The target is a type 11 methyltransferase from Alphaproteobacteria, or possibly one domain of it.

Target sequence: MAKFHFVEDYERYVADLIRQHPIDTAMSLAVGGSYASVGAIECEILLHAGLEPGMAVVDLGCGSGRLAVALANRIAVGYLGLDVVSALLDYARTKAPKAYRFVLNRALSLPVEAASVDVLCAFSVFTHLLHAETYLYLEDAHRALRPGGRVVLSFLEFAIPDHWAVFDRTIQAQRASTVPHLNQFIERNQIIVWSQRLGYAGVSFIDGNTAPWPSGEPLGQSIAILTKG

The site is a mostly helical patch of its surface, and the binder is a miniprotein of 84 residues.

Starting binder sequence: MEVEIEVFDEEDAKALDIWIDDDSGNKYFFVFRFYPDEDGDLDVFHNRAYKKNGDDDDGVEQLETPEDVNSLSDILDIVKEHVK

The predicted pose of the binder on its target:
């Protein structure tokens, strides 16, 4: 069984936050803060990508449930959230409807049947994975998706100035031999090549500094939408 | 009072989730993760408890639970301590 290199450190980080803060604050900080506002943006992205009532959604890397809460307030979907830290999932269950499922998943595969998913999303997940790990998730997502289903993922790319700032911080940490965690970058041609290799029917992109949805609030990370034919 | 209980497998452990809606409108969520042993005792390696006041999505409170939880009786004591 493949083991993610960051899980033990992330579990410790989450536990430290819980000791230092009230639980609502700790769970927002554990996923980078801005719990309600980021969840709302992620929900708009899924609606923009064609999410409709009654669809089955898999939220890979659901964290403490910020997207789950936003979805529950906006649209009736079937929801499965996956993450690697049990404390995040426990909290997400307190915030989301009882019908939403949350599953601890540390495998490079999705615990769902073939052709059972309409939308698989992965927000701020692949920035923490090696390229081969990301590829294996995209391979299994293709199996899991219904025809016409899609993957919606966020990623960092060098051409976006705000993403370069993340890389610049990584460079400075590398010079000091203090790199604390992986900030993996993916270029668009890699996603295109991977999608063609895996048999996705199409790929489209949204720049991280743009927001073609009603709120006008950008996510920051760039978005790729991969469609199964 | 309404009670919902879920029992499932999580990796190599057993999971017990307990949802309680009391008559005053409080909502409780209790989480236990454990390994059963041969003598019917439980090796509970995680327990967490939460309370929400009514339907407010903000204001989840984490409740204190003991570190040593080794039996169903211990689990019931935790629930009884918080739910009146």
């Amino acid at each position: 069984m493949a083991k993610f290199h960051f899980v033990e450190d992330y579990e410790r980080y989450v536990a430290d936050l819980i000791r230092q803060h009230p639980i609502d604050t700790a769970m927002s900080l554990a996923v980078g803060g801005s719990y309600a506002s980021v969840g709302a943006i992620e929900c708009e992205i899924l609606l923009h990508a064609g999410l409709e009532p009654g669809m089955a959604v898999v939220d890979l890397g659901c964290g403490s449930g910020r997207l789950a809460v936003a979805l529950a307030n906006r649209i009736a979907v079937g929801y499965l959230g996956l993450d690697v830290v049990s404390a995040l999932l426990d909290y997400a269950r307190t915030k989301a409807p009882k019908a939403y499922r949350f599953v601890l998943n540390r495998a490079l595969s999705l615990p769902v049947e073939a052709a059972s998913v309409d939308v698989l999303c992965a927000f701020s997940v692949f920035t923490h994975l090696l390229h081969a790990e990301t590829y294996l998730y995209l391979e299994d997502a293709h199996r899991a998706l219904r025809p016409g289903g899609r993957v919606v993922l966020s990623f960092l790319e060098f051409a976006i100035p705000d993403h370069w700032a993340v890389f610049d911080r990584t460079i400075q940490a590398q010079r000091a031999s203090t790199v604390p965690h992986l900030n993996q970058f993916i270029e668009r041609n890699q996603i295109i090549v991977w999608s063609q290799r895996l048999g996705y029917a199409g790929v489209s992109f949204i720049d991280g500094n743009t927001a073609p949805w009603p709120s006008g609030e950008p996510l920051g990370q760039s978005i790729a939408i991969l469609t199964k034919g | 009072m309404e009670v919902e209980i879920e029992v499932f497998d999580e990796e190599d452990a057993k999971a017990l989730d307990i949802w309680i809606d009391d008559d005053s409108g409080n909502k409780y969520f209790f989480v236990f993760r454990f390994y059963p042993d041969e003598d019917g005792d439980l090796d509970v390696f995680h327990n967490r408890a939460y309370k929400k006041n009514g339907d407010d999505d903000d204001g989840v409170e984490q409740l204190e639970t003991p570190e040593d939880v080794n039996s169903l009786s211990d689990i019931l004591d935790i629930v009884k301590e918080h739910v009146k």

The structures and binding outcomes described here all come from computation, with nothing measured in the laboratory.

At the center of the site is a target helix bearing Ser86, Ala87, Asp90, Tyr91, Arg93, Thr94 and Lys95, followed by Lys98 in a loop. The binder lays its strands against this helix, with Phe29 and Tyr50 covering the middle. At the edges, a binder loop meets target Ile23 and Asp24, while binder Glu10 and Glu11 reach target Leu104. Each mutant is made from the best design so far, called the template, and is compared with it.

The first mutant combines E10D, A15V and R48K, and predicted affinity is essentially unchanged. The shorter binder Asp10 trades a salt bridge with target Arg93 for a hydrogen bond to the backbone of target Leu104, while binder Val15 grazes that arginine. Binder Lys48 only brushes target Asp90, losing the salt bridge there and the hydrogen bond to target Ser86. Binder Asp58 also loses its bridge to target Lys95. Gains may offset losses, and the starting design remains the template.

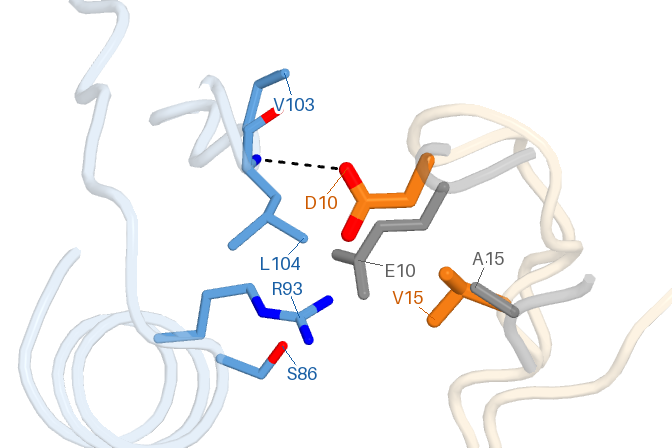
E10D and A15V near target Ser86, Arg93 and Leu104, with old side chains in gray, new ones in orange and target residues in blue. In every panel, a dashed line is a polar contact in that particular model; the description keeps to bonds found in a majority of the models.

Y50R with Q62A is predicted to weaken binding. In the template, binder Tyr50 lies against target Asp90 and Thr94, and binder Gln62 reaches from a loop to target Ile23. Arginine lacks the broad ring and alanine has little reach, so both may cost packing. The mutant cannot be placed reliably on the target, which leaves its own contacts unknown.

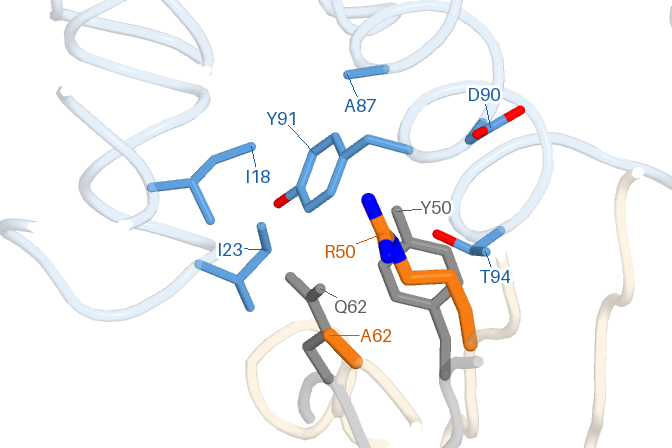
Y50R and Q62A with target Ile23, Asp90, Tyr91 and Thr94.

With E11R, D57L and D58Y, the modelled interaction gets weaker. All three are acidic loop residues in the template: Glu11 rests on target Leu104, Asp57 hydrogen-bonds through its backbone to target Lys95, and Asp58 forms a salt bridge with that lysine. No dependable bound structure emerges, but removing so much negative charge beside a site rich in basic residues is a plausible cost.

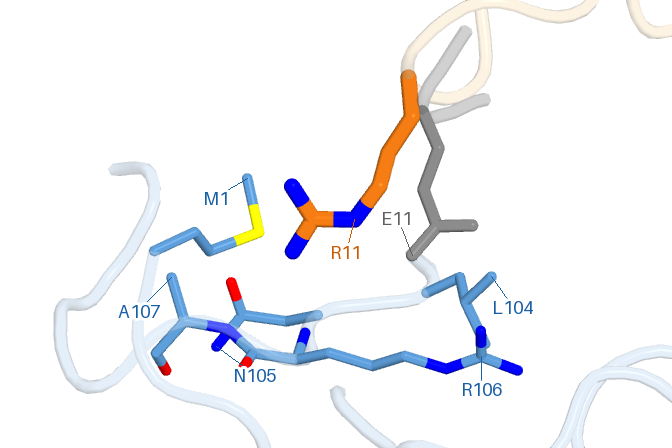
E11R overlaid on the template's pose, beside target Leu104 and Arg106.

The mutant carrying E10R, E11G and F29W is expected to be a weaker binder, and its placement is uncertain. Binder Arg10 puts a positive charge where glutamate paired with target Arg93, and Gly11 removes a side chain that met target Leu104. Tryptophan may also be too bulky for the place binder Phe29 occupies against target Asp90, Arg93 and Thr94.

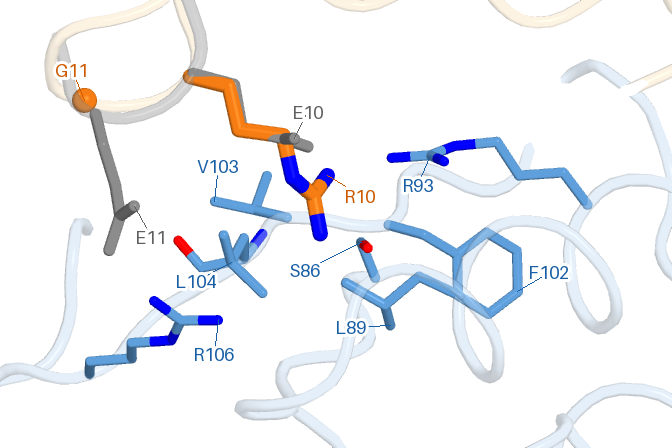
E10R and E11G overlaid on the template's pose, near target Arg93, Leu104 and Arg106.

F29E, G54A and D57P together decrease predicted affinity. Binder Gly54 has no lasting target contact, while proline restricts the loop backbone where it bonds to target Lys95. F29E is the most suspicious change, since it replaces a central aromatic ring with an acid next to target Asp90. Without a trustworthy model of the complex, that remains an inference.

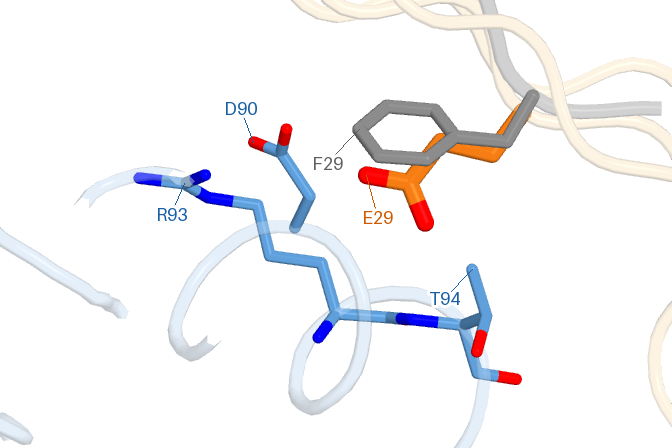
F29E with target Asp90, Arg93 and Thr94.

The pair E4N and E10N is expected to hurt. Both glutamates sit on the binder's first strand, where they form salt bridges with target Lys98 and Arg93, respectively. Asparagine is shorter and neutral. The mutant's binding mode is unresolved, but the result suggests that charge or reach matters at one or both positions.

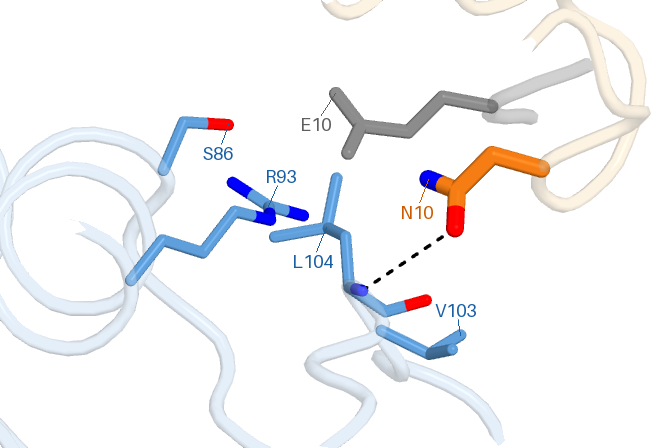
E10N with target Ser86, Arg93 and Leu104.

H46D with Q62L is predicted to strengthen binding. On the binder's fourth strand, His46 has no persistent contact, and its replacement Asp46 only skims target Ser86. Binder Leu62 meets target Ile23 as glutamine did, but now offers a hydrocarbon side chain to a hydrophobic partner. That match is the likelier explanation, although the mutations are not tested separately. This mutant becomes the template.

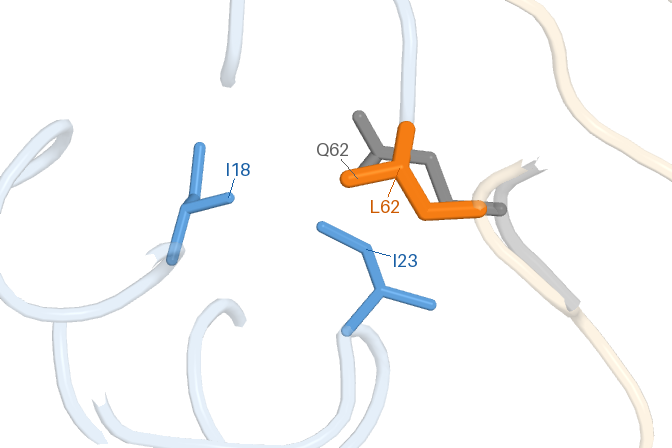
Q62L beside target Ile18 and Ile23.

Adding V7I, E11G and D41N makes the modelled interaction much weaker. In the new template, binder Glu11 forms a salt bridge with target Arg106, which glycine cannot keep. Binder Val7 and Asp41 are strand residues without steady target contacts, so any effect from them is probably indirect. The mutant has no reliable bound position, and the cause cannot be assigned to one mutation.

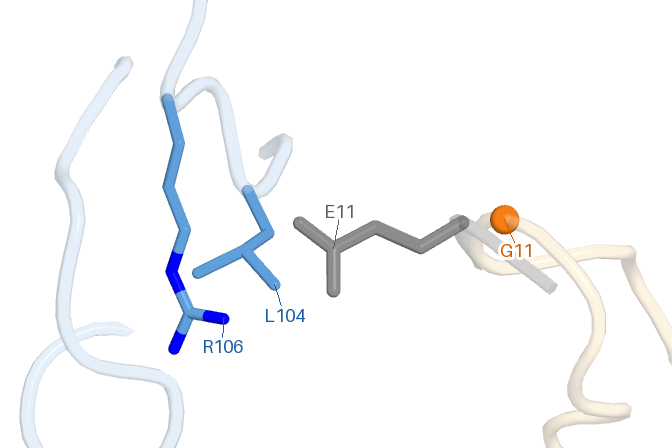
E11G overlaid on the template's pose, with target Leu104 and Arg106.

Under E11Y, K52Q and D57K, predicted affinity decreases sharply. Binder Tyr11 gives up the charge that paired with target Arg106, and Gln52 replaces a lysine that hydrogen-bonds to the backbone of target Thr94. Binder Lys57 brings positive charge to the loop beside target Lys95. Repulsion there could contribute, though the new contacts cannot be established.

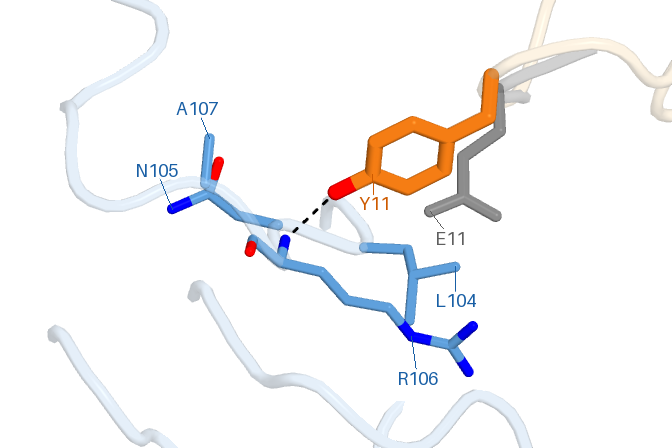
E11Y near target Leu104, Asn105 and Arg106.

D22T, S24D and R48S are expected to give a much weaker binder, for which no clear docking arrangement appears. Binder Asp22 and Ser24 make no regular contact with the target. Binder Arg48, however, lies over target Ala87 and forms a salt bridge with target Asp90. Serine has neither its length nor its charge, making R48S the leading suspect.

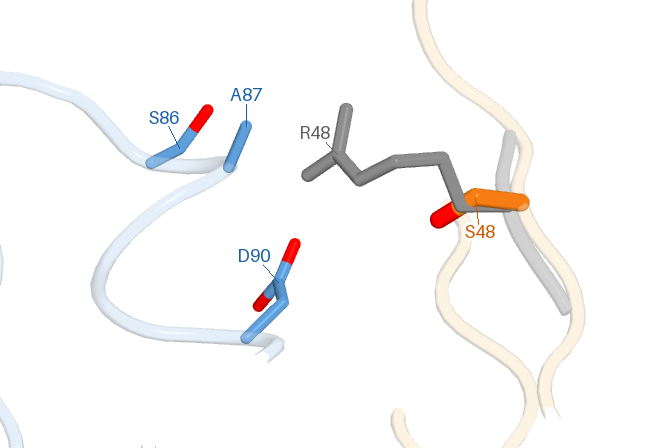
R48S overlaid on the template's pose, with target Ser86, Ala87 and Asp90.

The combination of E4Y, D21E and K52F is predicted to weaken binding. In this template, binder Glu4 only grazes target Lys98, and binder Asp21 has no stable partner on the target. The clearest loss would be the hydrogen bond from binder Lys52 to the backbone of target Thr94, which a phenylalanine side chain cannot donate. The mutant's geometry is too uncertain to confirm this.

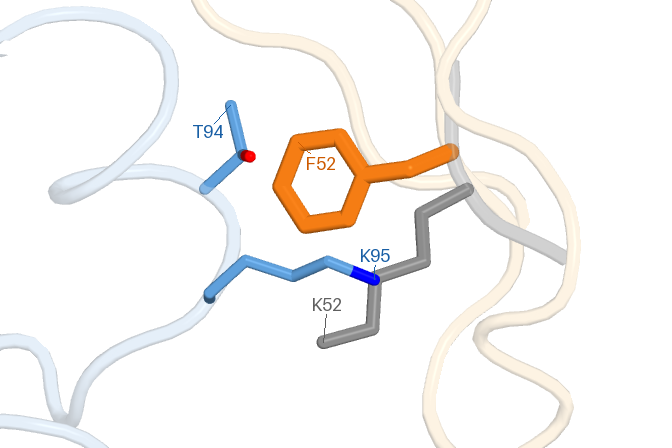
K52F beside target Thr94 and Lys95.

E4D, F29L and R48V are expected to hurt considerably. Binder Asp4 shortens a side chain already at the limit of its reach to target Lys98. More centrally, binder Leu29 offers less flat surface to the target helix, and Val48 cannot pair with target Asp90. The complex is not modelled with confidence, but disturbing both packing and charge around that aspartate could explain the loss.

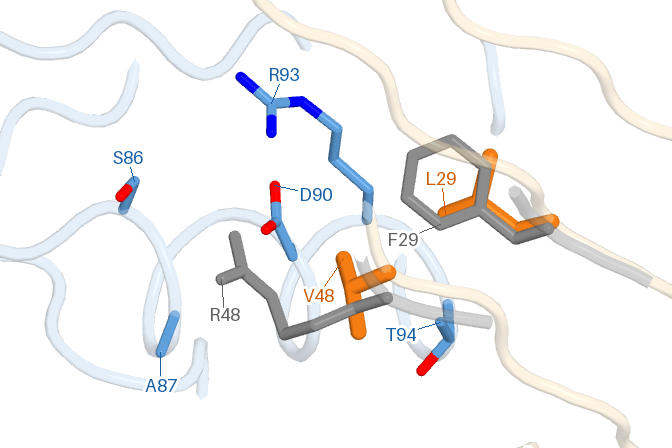
F29L and R48V with target Ala87, Asp90, Arg93 and Thr94.

With R48E, E61D and L62M, the modelled interaction becomes far weaker and the binder's position is unclear. The loop mutations are fairly conservative, changing binder Glu61, which brushes target Ile23, and binder Leu62, which rests against it. R48E reverses the charge facing target Asp90. Every mutant lacking a positive residue at binder position 48 has fared badly, whereas the one with lysine held level, which points to the charge.

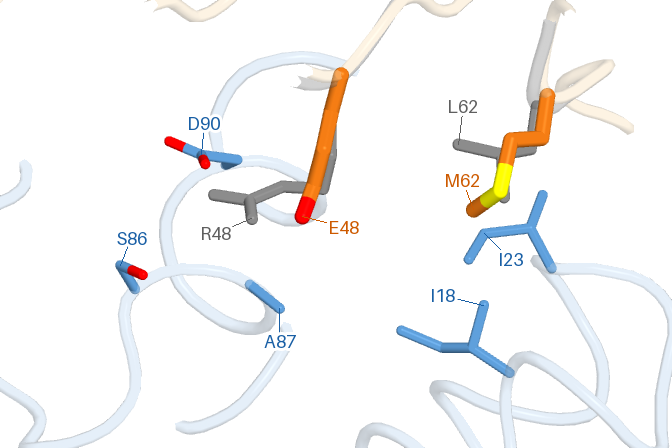
R48E and L62M overlaid on the template's pose, near target Ile23, Ala87 and Asp90.

With E11G, D17L and D57P, predicted affinity increases greatly. On the binder's second strand, Asp17 makes only glancing contact with target Arg93 in the template, whereas Leu17 settles against it. Arginine has a hydrocarbon stem and a flat face, so it can accept a nonpolar neighbor. Binder Gly11 loses the salt bridge to target Arg106, and Pro57 loses the backbone bond to target Lys95, so neither contact appears essential.

E11G and D57P both appeared in mutants predicted to bind more weakly, which makes D17L an attractive explanation, but changes in loop shape may also contribute. All three pass into the new template.

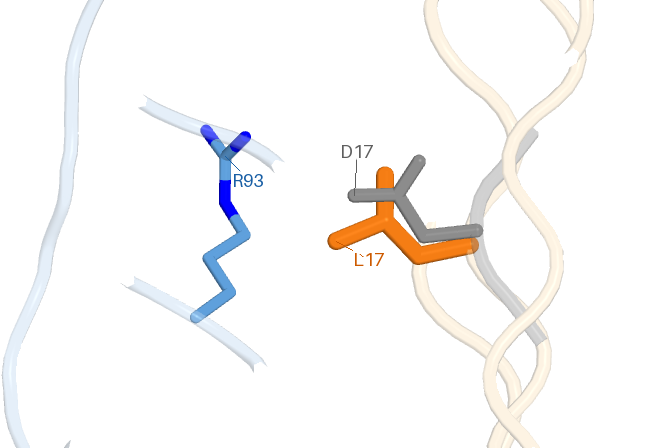
D17L beside target Arg93.

The mutant with D46H, Y50S and V60E is expected to bind far more weakly. Restoring binder His46 removes an acid close to target Asp90, which seems harmless. But binder Tyr50 covers target Asp90, Tyr91 and Thr94, and binder Val60 nestles among target Ile23, Tyr91 and Thr94. Serine would probably leave a gap, and glutamate would put charge in a largely nonpolar spot. No convincing bound model is available to check either idea.

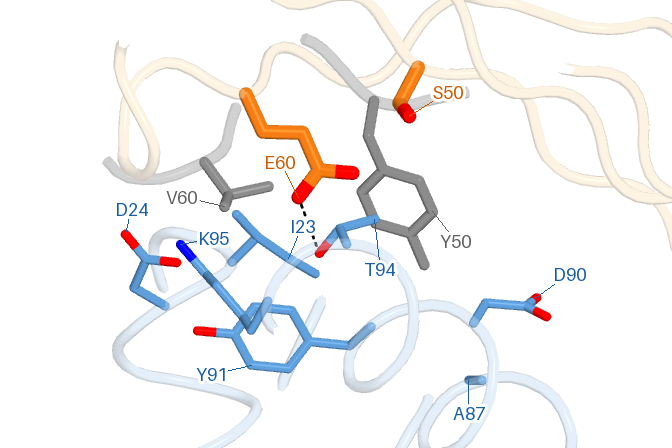
V60E and Y50S with target Ile23, Asp24, Asp90, Tyr91 and Thr94.

D22T, S73E and V79I leave predicted binding about where it was. Binder position 22 is on the second strand and positions 73 and 79 are on its helix, and none engages the target steadily before or after. The template is kept. The apparent tolerance of D22T here adds to the case against R48S, which accompanied it earlier.

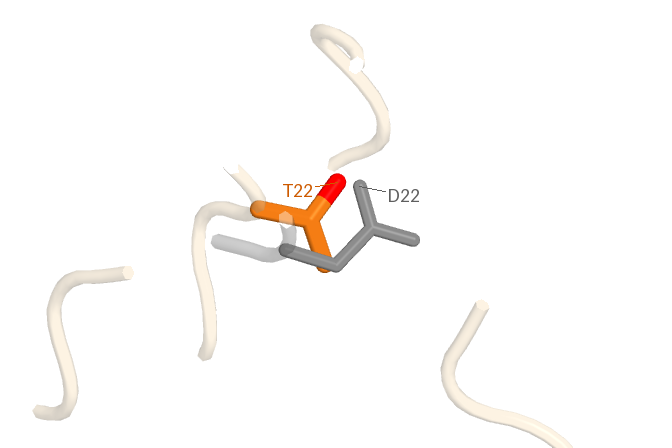
D22T, with no target residue near enough to draw.

A15V, N53A and G54A are predicted to strengthen binding. Binder position 15 lies on the second strand and the others in a loop, and none holds a target contact in either form. Contacts therefore do not explain the gain. Valine suits strands and alanine is less flexible than glycine, so the binder's own shape may be involved, although A15V and G54A each appeared earlier in combinations that brought no gain. All three are kept.

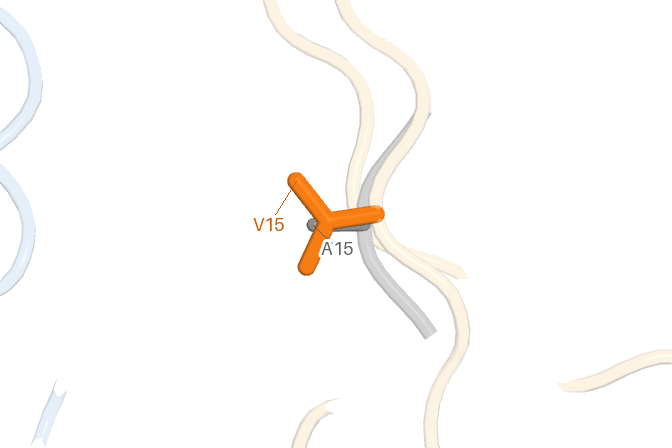
A15V on the binder, with no target residue within drawing distance.

This last mutant is the best design overall. It carries E11G, A15V, D17L, H46D, N53A, G54A, D57P and Q62L, has a confidently modelled interface, and is expected to be a much stronger binder than the starting design.

Final binder sequence: MEVEIEVFDEGDAKVLLIWIDDDSGNKYFFVFRFYPDEDGDLDVFDNRAYKKAADDPDGVELLETPEDVNSLSDILDIVKEHVK

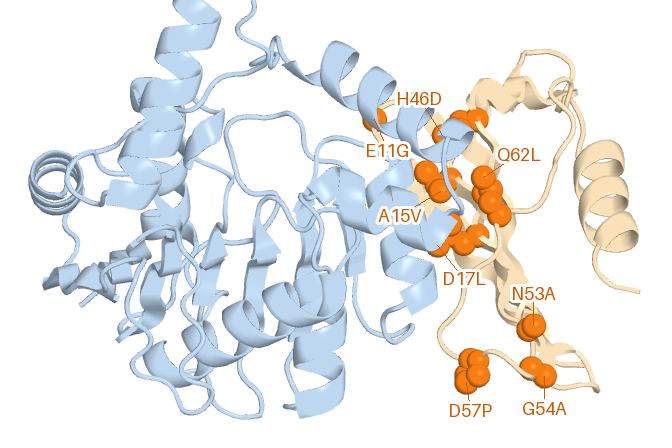
The final complex, with the target in pale blue, the binder in pale orange and side chains that differ from the start as orange spheres.

For this target, the predictions favor aromatic and nonpolar packing along the central helix, supported by well-placed charges. Binder Phe29, Val31 and Tyr50 cover the stretch around target Asp90 and Thr94, and binder Trp19 lies against target Arg93 and Lys98. Hydrophobic residues at binder positions 60 and 62 suit target Ile23, with the Val60 backbone also bonding to target Asp24. Leucine at binder position 17 belongs to the largest predicted gain, although its contact with target Arg93 is not a steady feature of the final model.

Among the polar positions, the models favor a long, positive side chain at binder position 48 facing target Asp90, which binder Arg33 also pairs with in the final design. They support keeping a hydrogen-bond donor such as binder Lys52 for the backbone of target Thr94, and acids at binder positions 4 and 10, near target Lys98 and Arg93. The original contacts of binder loop positions 11 and 57 appear dispensable. Since the mutations come in groups, these assignments are inferences. The changes to avoid, on this evidence, are removing the positive charge at binder position 48, replacing Phe29 or Tyr50, and putting an acid into the nonpolar contact at position 60.